# Shaping a minibinder against a cupin protein

A tryptophan sits just past a pair of prolines, in a loop near the end of the target, a quercetin dioxygenase-like cupin family protein from Actinomycetes. Facing that loop and its neighbours is a helical minibinder of 66 residues.

Target: MQIVRAAERRTSTTPNATMTTLASPTLGGAQSSLWLVEMPAGIRGPEHSFAGEIVWSLTAGSGIVRVGEVESPLEAGDTVVIPAGELRQFTAGSTGFSGVVTVREGEAFLGDGSSAGVPPWVA

Starting binder: DELLEELLGEAEDPEEARDEKWAVLYYMLSRGALRPGASPERRQEVLREAVEAVREQRERRRAARR

Co-folded model of the target and the binder:
């Protein structure tokens, strides 16, 4: 059993969002990665996919998730399950967006199919 | 790209360079600049914006350590 204490959490910030890693292969030796995401009001996230299935559960605020040409609204309490390899883009609503995210295989892919590697908050 | 190379060359260590490369990438992806239909002019414009945003975050991080 491995416990990741709150003080050990790793925070990564980009212009799009703040991610707080809760567990990952390098944090607690987890096979899956688990992190908090916070997106400021109106901010558009990246369009990309992961090698594994990714699950986003909204804990506060609202937003949309886009897959292809279809946009779906999300509110706090909603959970979205995105299959491995599916390109998606999240956009925070007017009050911002907070969530808990988990992925089994954290290699990220661009829309052209090329690998970007594993993001620092996932690794 | 010269803008990206200049930014990453100013990083304090390899870890900062890695993190900032990802930040630029994610900014570009969020703006649709790497979509197949994006023009070279659009990509360069968004890259300039991304580098500027990442430099601002870098300065905030460094100021918080001082």
């Amino acid at each position: 059993m491995q416990i990741v204490r709150a003080a050990e959490r790793r925070t990564s910030t980009t212009p799009n969002a703040t991610m707080t890693t809760l567990a990952s292969p390098t944090l607690g030796g987890a096979q899956s990665s688990l992190w908090l995401v916070e997106m400021p009001a109106g901010i558009r996230g990246p369009e990309h996919s992961f090698a594994g299935e990714i699950v986003w559960s909204l804990t506060a605020g609202s937003g949309i998730v886009r897959v292809g040409e279809v946009e779906s609204p999300l509110e706090a309490g909603d959970t979205v399950v995105i299959p491995a390899g599916e390109l998606r883009q999240f956009t925070a609503g007017s009050t911002g967006f907070s969530g808990v995210v988990t992925v089994r295989e954290g290699e990220a892919f661009l829309g052209d199919g090329s690998s970007a590697g594993v993001p620092p908050w996932v690794a | 790209d010269e803008l990206l190379e200049e930014l990453l060359g100013e990083a304090e260590d390899p870890e900062e360079a890695r993190d900032e490369k990802w930040a630029v990438l994610y900014y570009m992806l969020s703006r649709g600049a790497l979509r197949p239909g994006a023009s070279p002019e659009r990509r360069q414009e968004v890259l300039r914006e991304a580098v500027e945003a990442v430099r601002e975050q870098r300065e905030r991080r460094r100021a918080a350590r001082r």

Every structure and every effect on binding here is a computational prediction, not a measurement.

The binder's second helix lies across the target's loops, with its W22 against the stretch leading to that tryptophan, W121. Its third helix meets the target's T14 and P15. Each mutant is compared with the parent sequence, the best design so far.

## Q to L at position 57

Does Q to L at position 57 help or hurt? It is predicted to help, and the mutant becomes the parent sequence. In the third helix, glutamine touches the target's T14 and P15 and hydrogen-bonds to the T14 backbone. Leucine gives up that bond but also reaches T13. Threonine methyl groups and a proline ring plausibly suit a nonpolar partner.

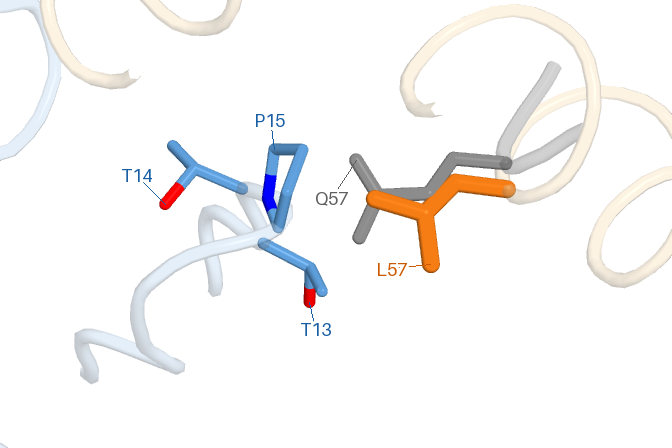
Q to L at position 57 beside T13, T14 and P15, with the old side chain gray, the new one orange and target residues blue. Only one of the repeated predictions is pictured each time, with dashes for its possible hydrogen bonds; the description keeps to bonds found in a majority of the models.

## D to A at position 19, L to R at position 25

Do D to A at position 19 and L to R at position 25 improve binding? No, predicted binding is far worse, and the parent stays. In the second helix, D19 only grazes the target's P120, and L25 its L110 and A116. The mutant cannot be placed reliably. Charge may be unwelcome beside those nonpolar residues, but either substitution could be responsible.

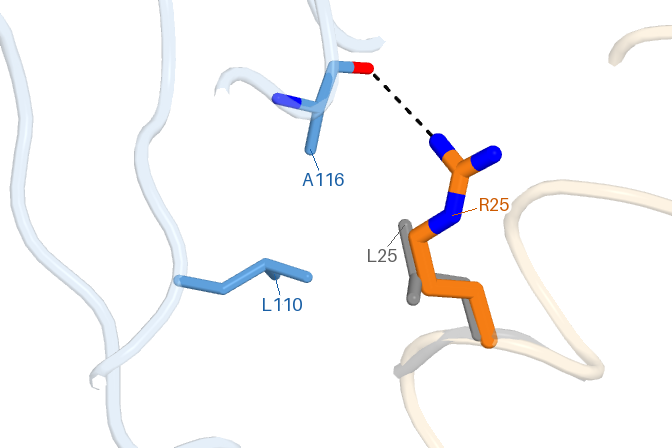
L to R at position 25, with the target's L110 and A116.

## L to F at position 25, V to I at position 54

With L to F at position 25 and V to I at position 54, is the target held more firmly? No, much less firmly in the model, so neither is kept. L25 brushes the target's L110 and A116, while V54 rests on its P15. Both replacements are larger, so crowding is possible, but without a trustworthy modelled complex the cause stays open.

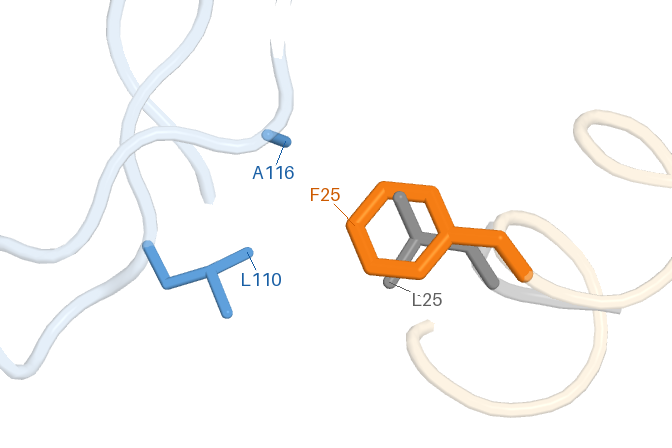
L to F at position 25, with the target's L110 and A116.

## L to Y at position 29

Does binding get better or worse with L to Y at position 29? Much worse, the prediction says, and leucine stays. It nestles against the target's P46 and L110, whereas the tyrosine mutant finds no convincing placement. A broad, rigid ring may not fit there.

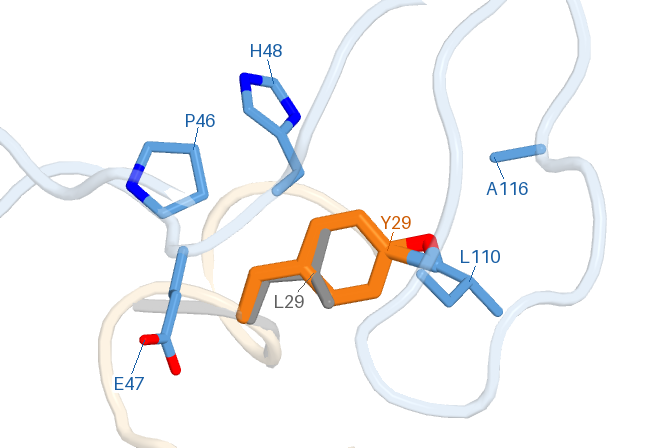
L to Y at position 29, with the target's P46, E47, H48, L110 and A116.

## Y to S at position 26

How does Y to S at position 26 compare with the parent sequence? It is predicted to outperform it, and is carried forward. Tyrosine lies against the target's P46, H48 and W121 and hydrogen-bonds to H48. Serine trades these for a touch on T14. The contacts alone do not explain the gain; perhaps the helix settles more easily without the ring.

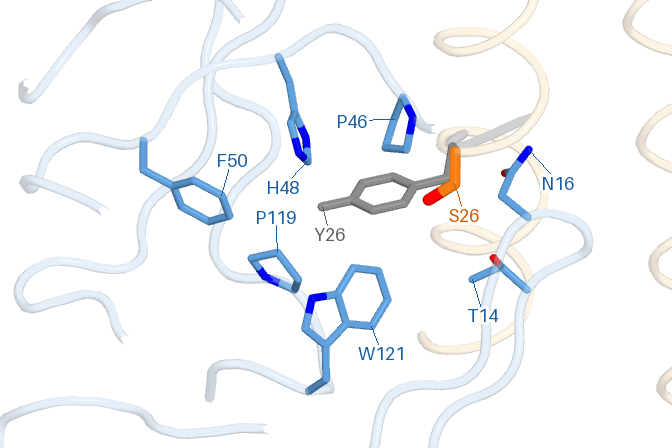
Y to S at position 26, with target residues including T14, P46, H48 and W121.

## R to Y at position 18, D to Q at position 19

Do R to Y at position 18 and D to Q at position 19 help or hurt? Together they help predicted binding, and both join the parent sequence. Arginine skims the target's P120; tyrosine rests on it and hydrogen-bonds to the V118 backbone. Glutamine keeps aspartate's contact with P120 and adds packing and a hydrogen bond with the target's S12. Rings often sit well on proline, and glutamine reaches farther than aspartate, but the credit cannot be divided.

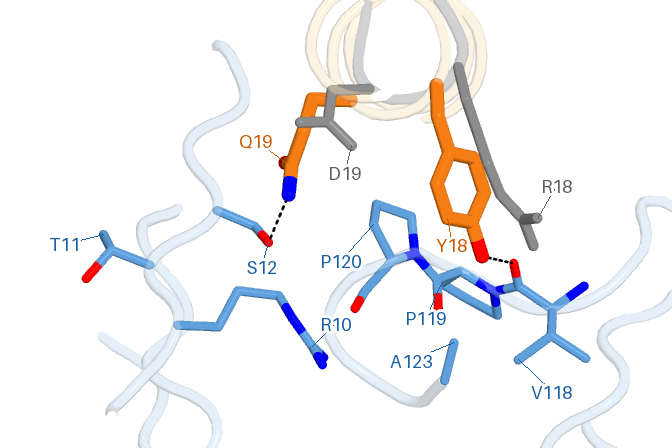
R to Y at position 18 and D to Q at position 19, with target residues including S12, V118 and P120.

## Y to L at position 27

Does Y to L at position 27 improve binding? No, computed binding is far worse, so tyrosine remains. Both side chains touch the target's P15, but the backbone hydrogen bond to its N16 disappears. A flat ring may seat the helix against proline better than branched leucine does.

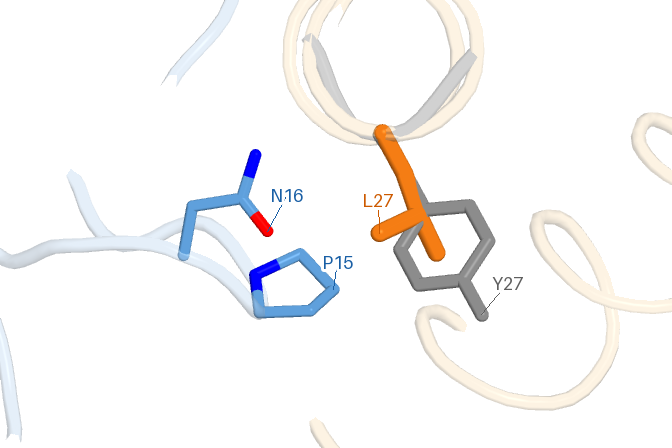
Y to L at position 27, with the target's P15 and N16.

## Y to Q at position 27, R to M at position 35

Do Y to Q at position 27 and R to M at position 35 tighten the hold on the target? No, the predicted hold is far weaker, and both are dropped. Glutamine keeps tyrosine's contacts with the target's P15 and N16 and adds another hydrogen bond to N16. In the binder's loop, R35 forms a salt bridge with the target's E47, though near the like-charged R66; methionine merely brushes E47 and G111. Losing the ring, the salt bridge or both may outweigh the new bond.

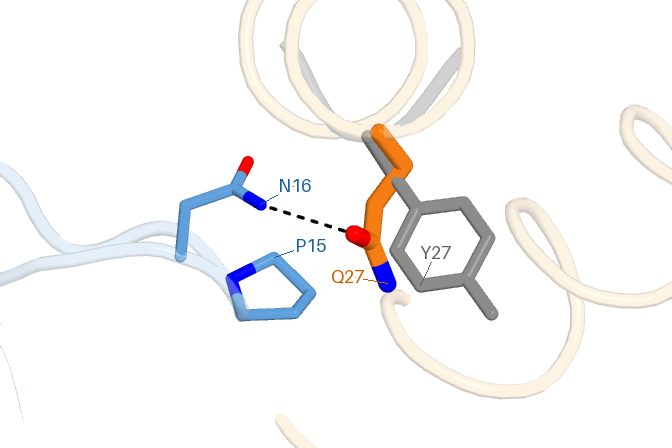
Y to Q at position 27, with the target's P15 and N16.

## Y to F at position 18

Is binding better or worse with Y to F at position 18? Most likely neither, by the prediction, and the parent keeps tyrosine. Phenylalanine still lies on the target's P120 but has no hydroxyl to bond with the V118 backbone. That hydrogen bond therefore seems dispensable.

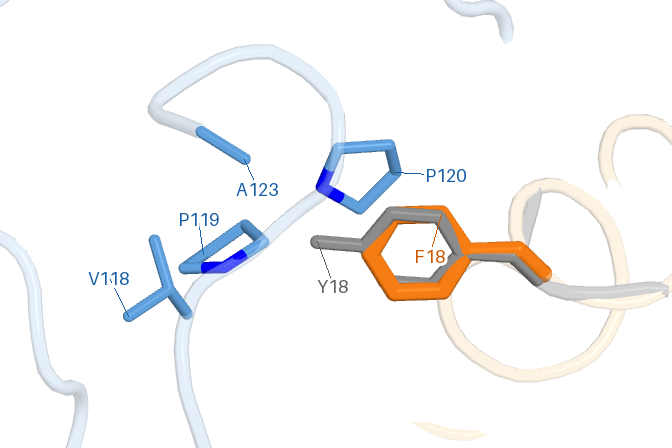
Y to F at position 18, with the target's V118, P119, P120 and A123.

## S to M at position 26

How does S to M at position 26 measure up? It is predicted to roughly match the parent sequence, so serine stays. Serine by now touches the target's T14 and P46, and methionine adds H48 and W121. Meanwhile the binder's S30 loses its backbone hydrogen bond to the target's Q89. A flexible chain seems tolerated, with gains perhaps offset by that loss.

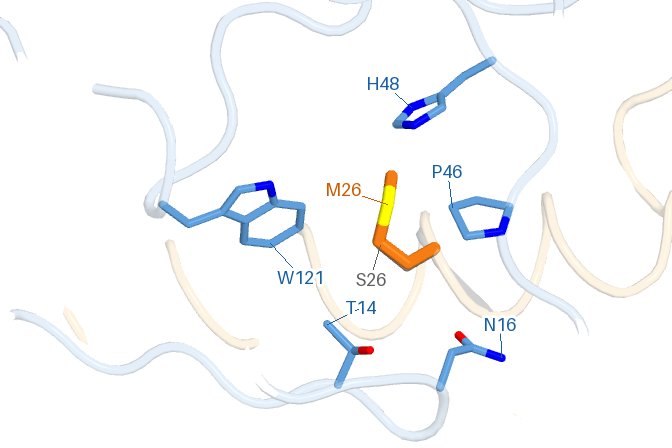
S to M at position 26, with the target's T14, N16, P46, H48 and W121.

## Y to M at position 18, S to N at position 30

Do Y to M at position 18 and S to N at position 30 help or hurt? They hurt badly in the model and are discarded. In the parent, Y18 meets the target's V118 and P120, while S30 sits against its G45 and hydrogen-bonds with N16 and, through the backbone, Q89. The mutant's position is too uncertain to read contacts from. The missing ring or the bulkier asparagine could be responsible.

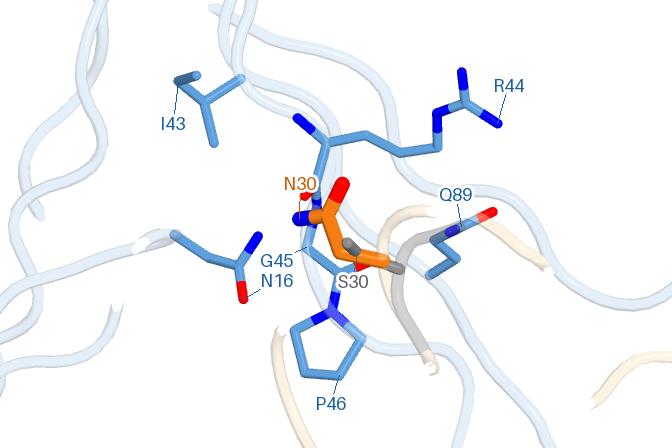
S to N at position 30, laid onto the earlier design's pose, with target residues including N16, G45 and Q89.

## Y to R at position 18, L to E at position 57

Do Y to R at position 18 and L to E at position 57 improve binding? No, it is predicted to be far worse, and the parent stands. Arginine stays on the target's P120 but loses the bond to V118. Glutamate scarcely reaches T13, where leucine covered T13 through P15. The binder's A53 and V54 also leave P15, and its W22 leaves G117. Charge may push the third helix away, though the substitutions are not tested separately here.

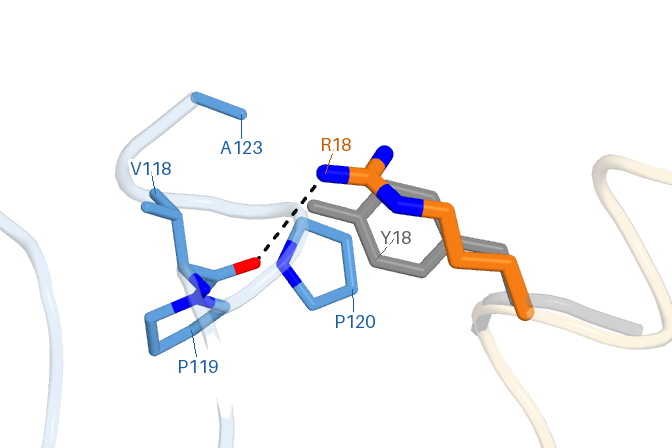
Y to R at position 18, with the target's V118, P119, P120 and A123.

## A to Y at position 23

Does A to Y at position 23 leave the target bound more firmly? No, far less firmly according to the model, so alanine is retained. Alanine touches the target's T14, and tyrosine reaches P15 too. However, the binder's Q19 stops packing on S12, and its Y27 and L29 lose backbone hydrogen bonds to N16 and E47. The ring probably wedges the second helix out of place.

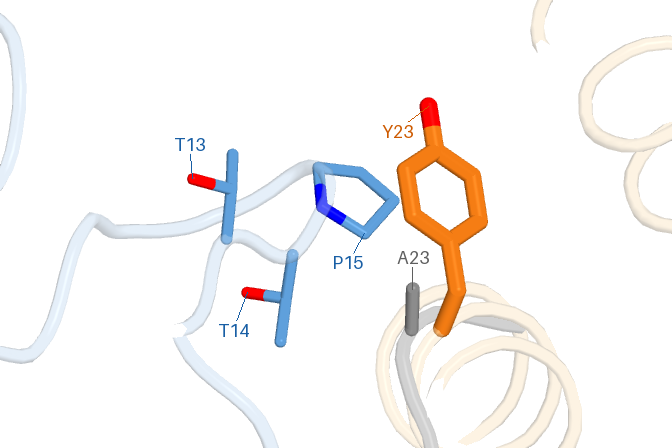
A to Y at position 23, with the target's T13, T14 and P15.

## S to Y at position 26

Does binding get better or worse with S to Y at position 26? Worse, the model suggests, and serine is kept. Tyrosine regains the target's H48 and W121, including the H48 hydrogen bond, and keeps P46 but leaves T14. Since methionine reaches these residues at no net cost, the rigid ring seems a likelier problem than length.

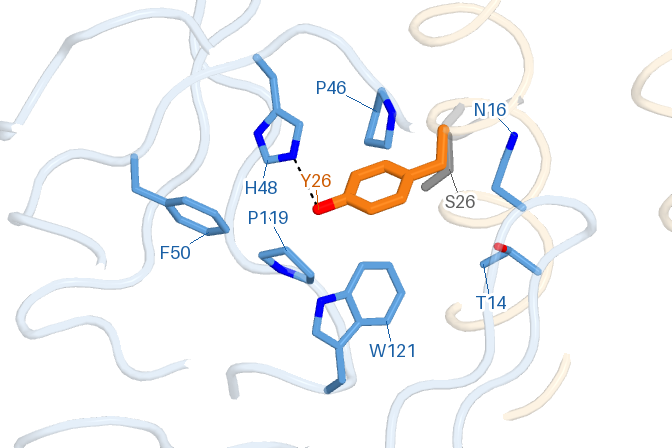
S to Y at position 26, with target residues including T14, P46, H48 and W121.

## L to F at position 29

How does L to F at position 29 compare with the parent sequence? It is predicted to fall far short, and leucine stays. Phenylalanine keeps the target's P46 and L110 and adds H48, but loses the backbone-to-backbone hydrogen bond with E47. As with tyrosine here, a ring may keep the main chains too far apart.

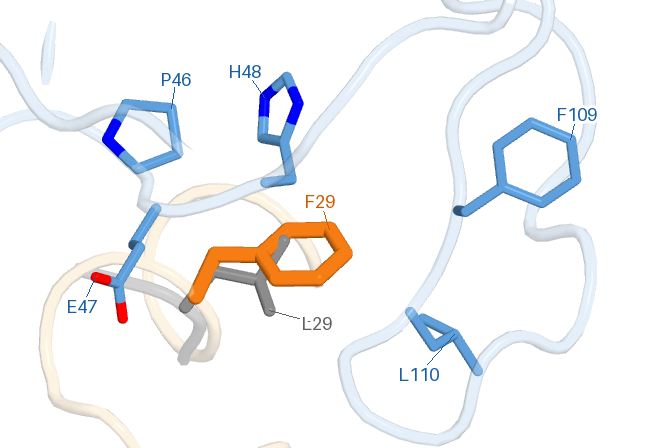
L to F at position 29, with the target's P46, E47, H48, F109 and L110.

## S to F at position 30

Does S to F at position 30 help or hurt? It hurts predicted binding greatly and is not adopted. Phenylalanine spreads over the target's N16, M39 and I43 through P46, but serine's hydrogen bonds to N16 and Q89 vanish. So do the backbone bonds of the binder's Y27 and L29, and its R35 salt bridge. Bulk apparently disrupts a close polar fit.

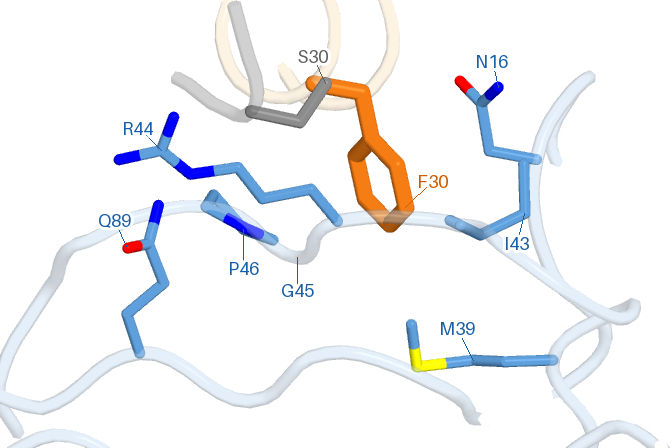
S to F at position 30, with target residues including N16, M39, G45 and Q89.

## What this target wants from a binder

The best design carries Y18, Q19, S26 and L57. It is predicted to bind far better than the starting binder, with a confidently modelled interface.

Final binder: DELLEELLGEAEDPEEAYQEKWAVLSYMLSRGALRPGASPERRQEVLREAVEAVRELRERRRAARR

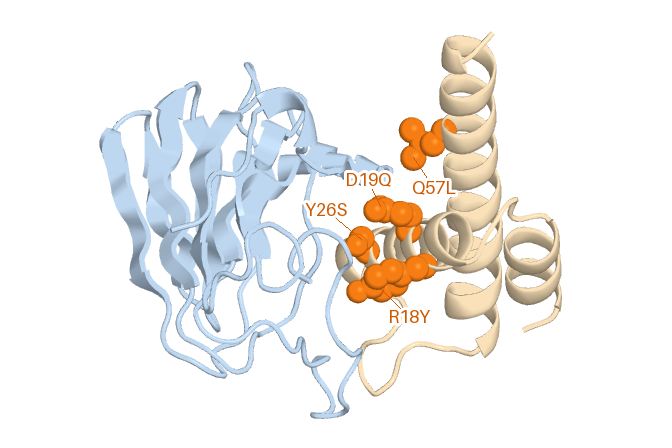
The whole final complex, with the target pale blue, the binder pale orange and side chains that differ from the start as orange spheres.

The predictions favor a second helix that lies close to the target. Its W22, never varied, spans the target's A108 and A116 through W121. Tyrosine or phenylalanine suits position 18 beside the target's P120, with Q19 reaching S12. Position 23 favors small alanine, position 26 serine or flexible methionine, position 27 tyrosine against the target's P15, and position 29 leucine between its P46 and L110. Small, polar S30 bonds with the target's N16 and Q89, and R35 pairs with its E47, although that pairing is never tested alone. In the third helix, nonpolar L57 joins A53 and V54 over the target's P15.

The predictions disfavor aromatic rings at positions 23, 26, 29 and 30. Charge at position 57 and larger residues at position 25 also look risky, though they appear only in paired substitutions. Extra contacts are no guarantee of better predicted binding, especially when they cost the backbone hydrogen bonds that appear to seat the helix.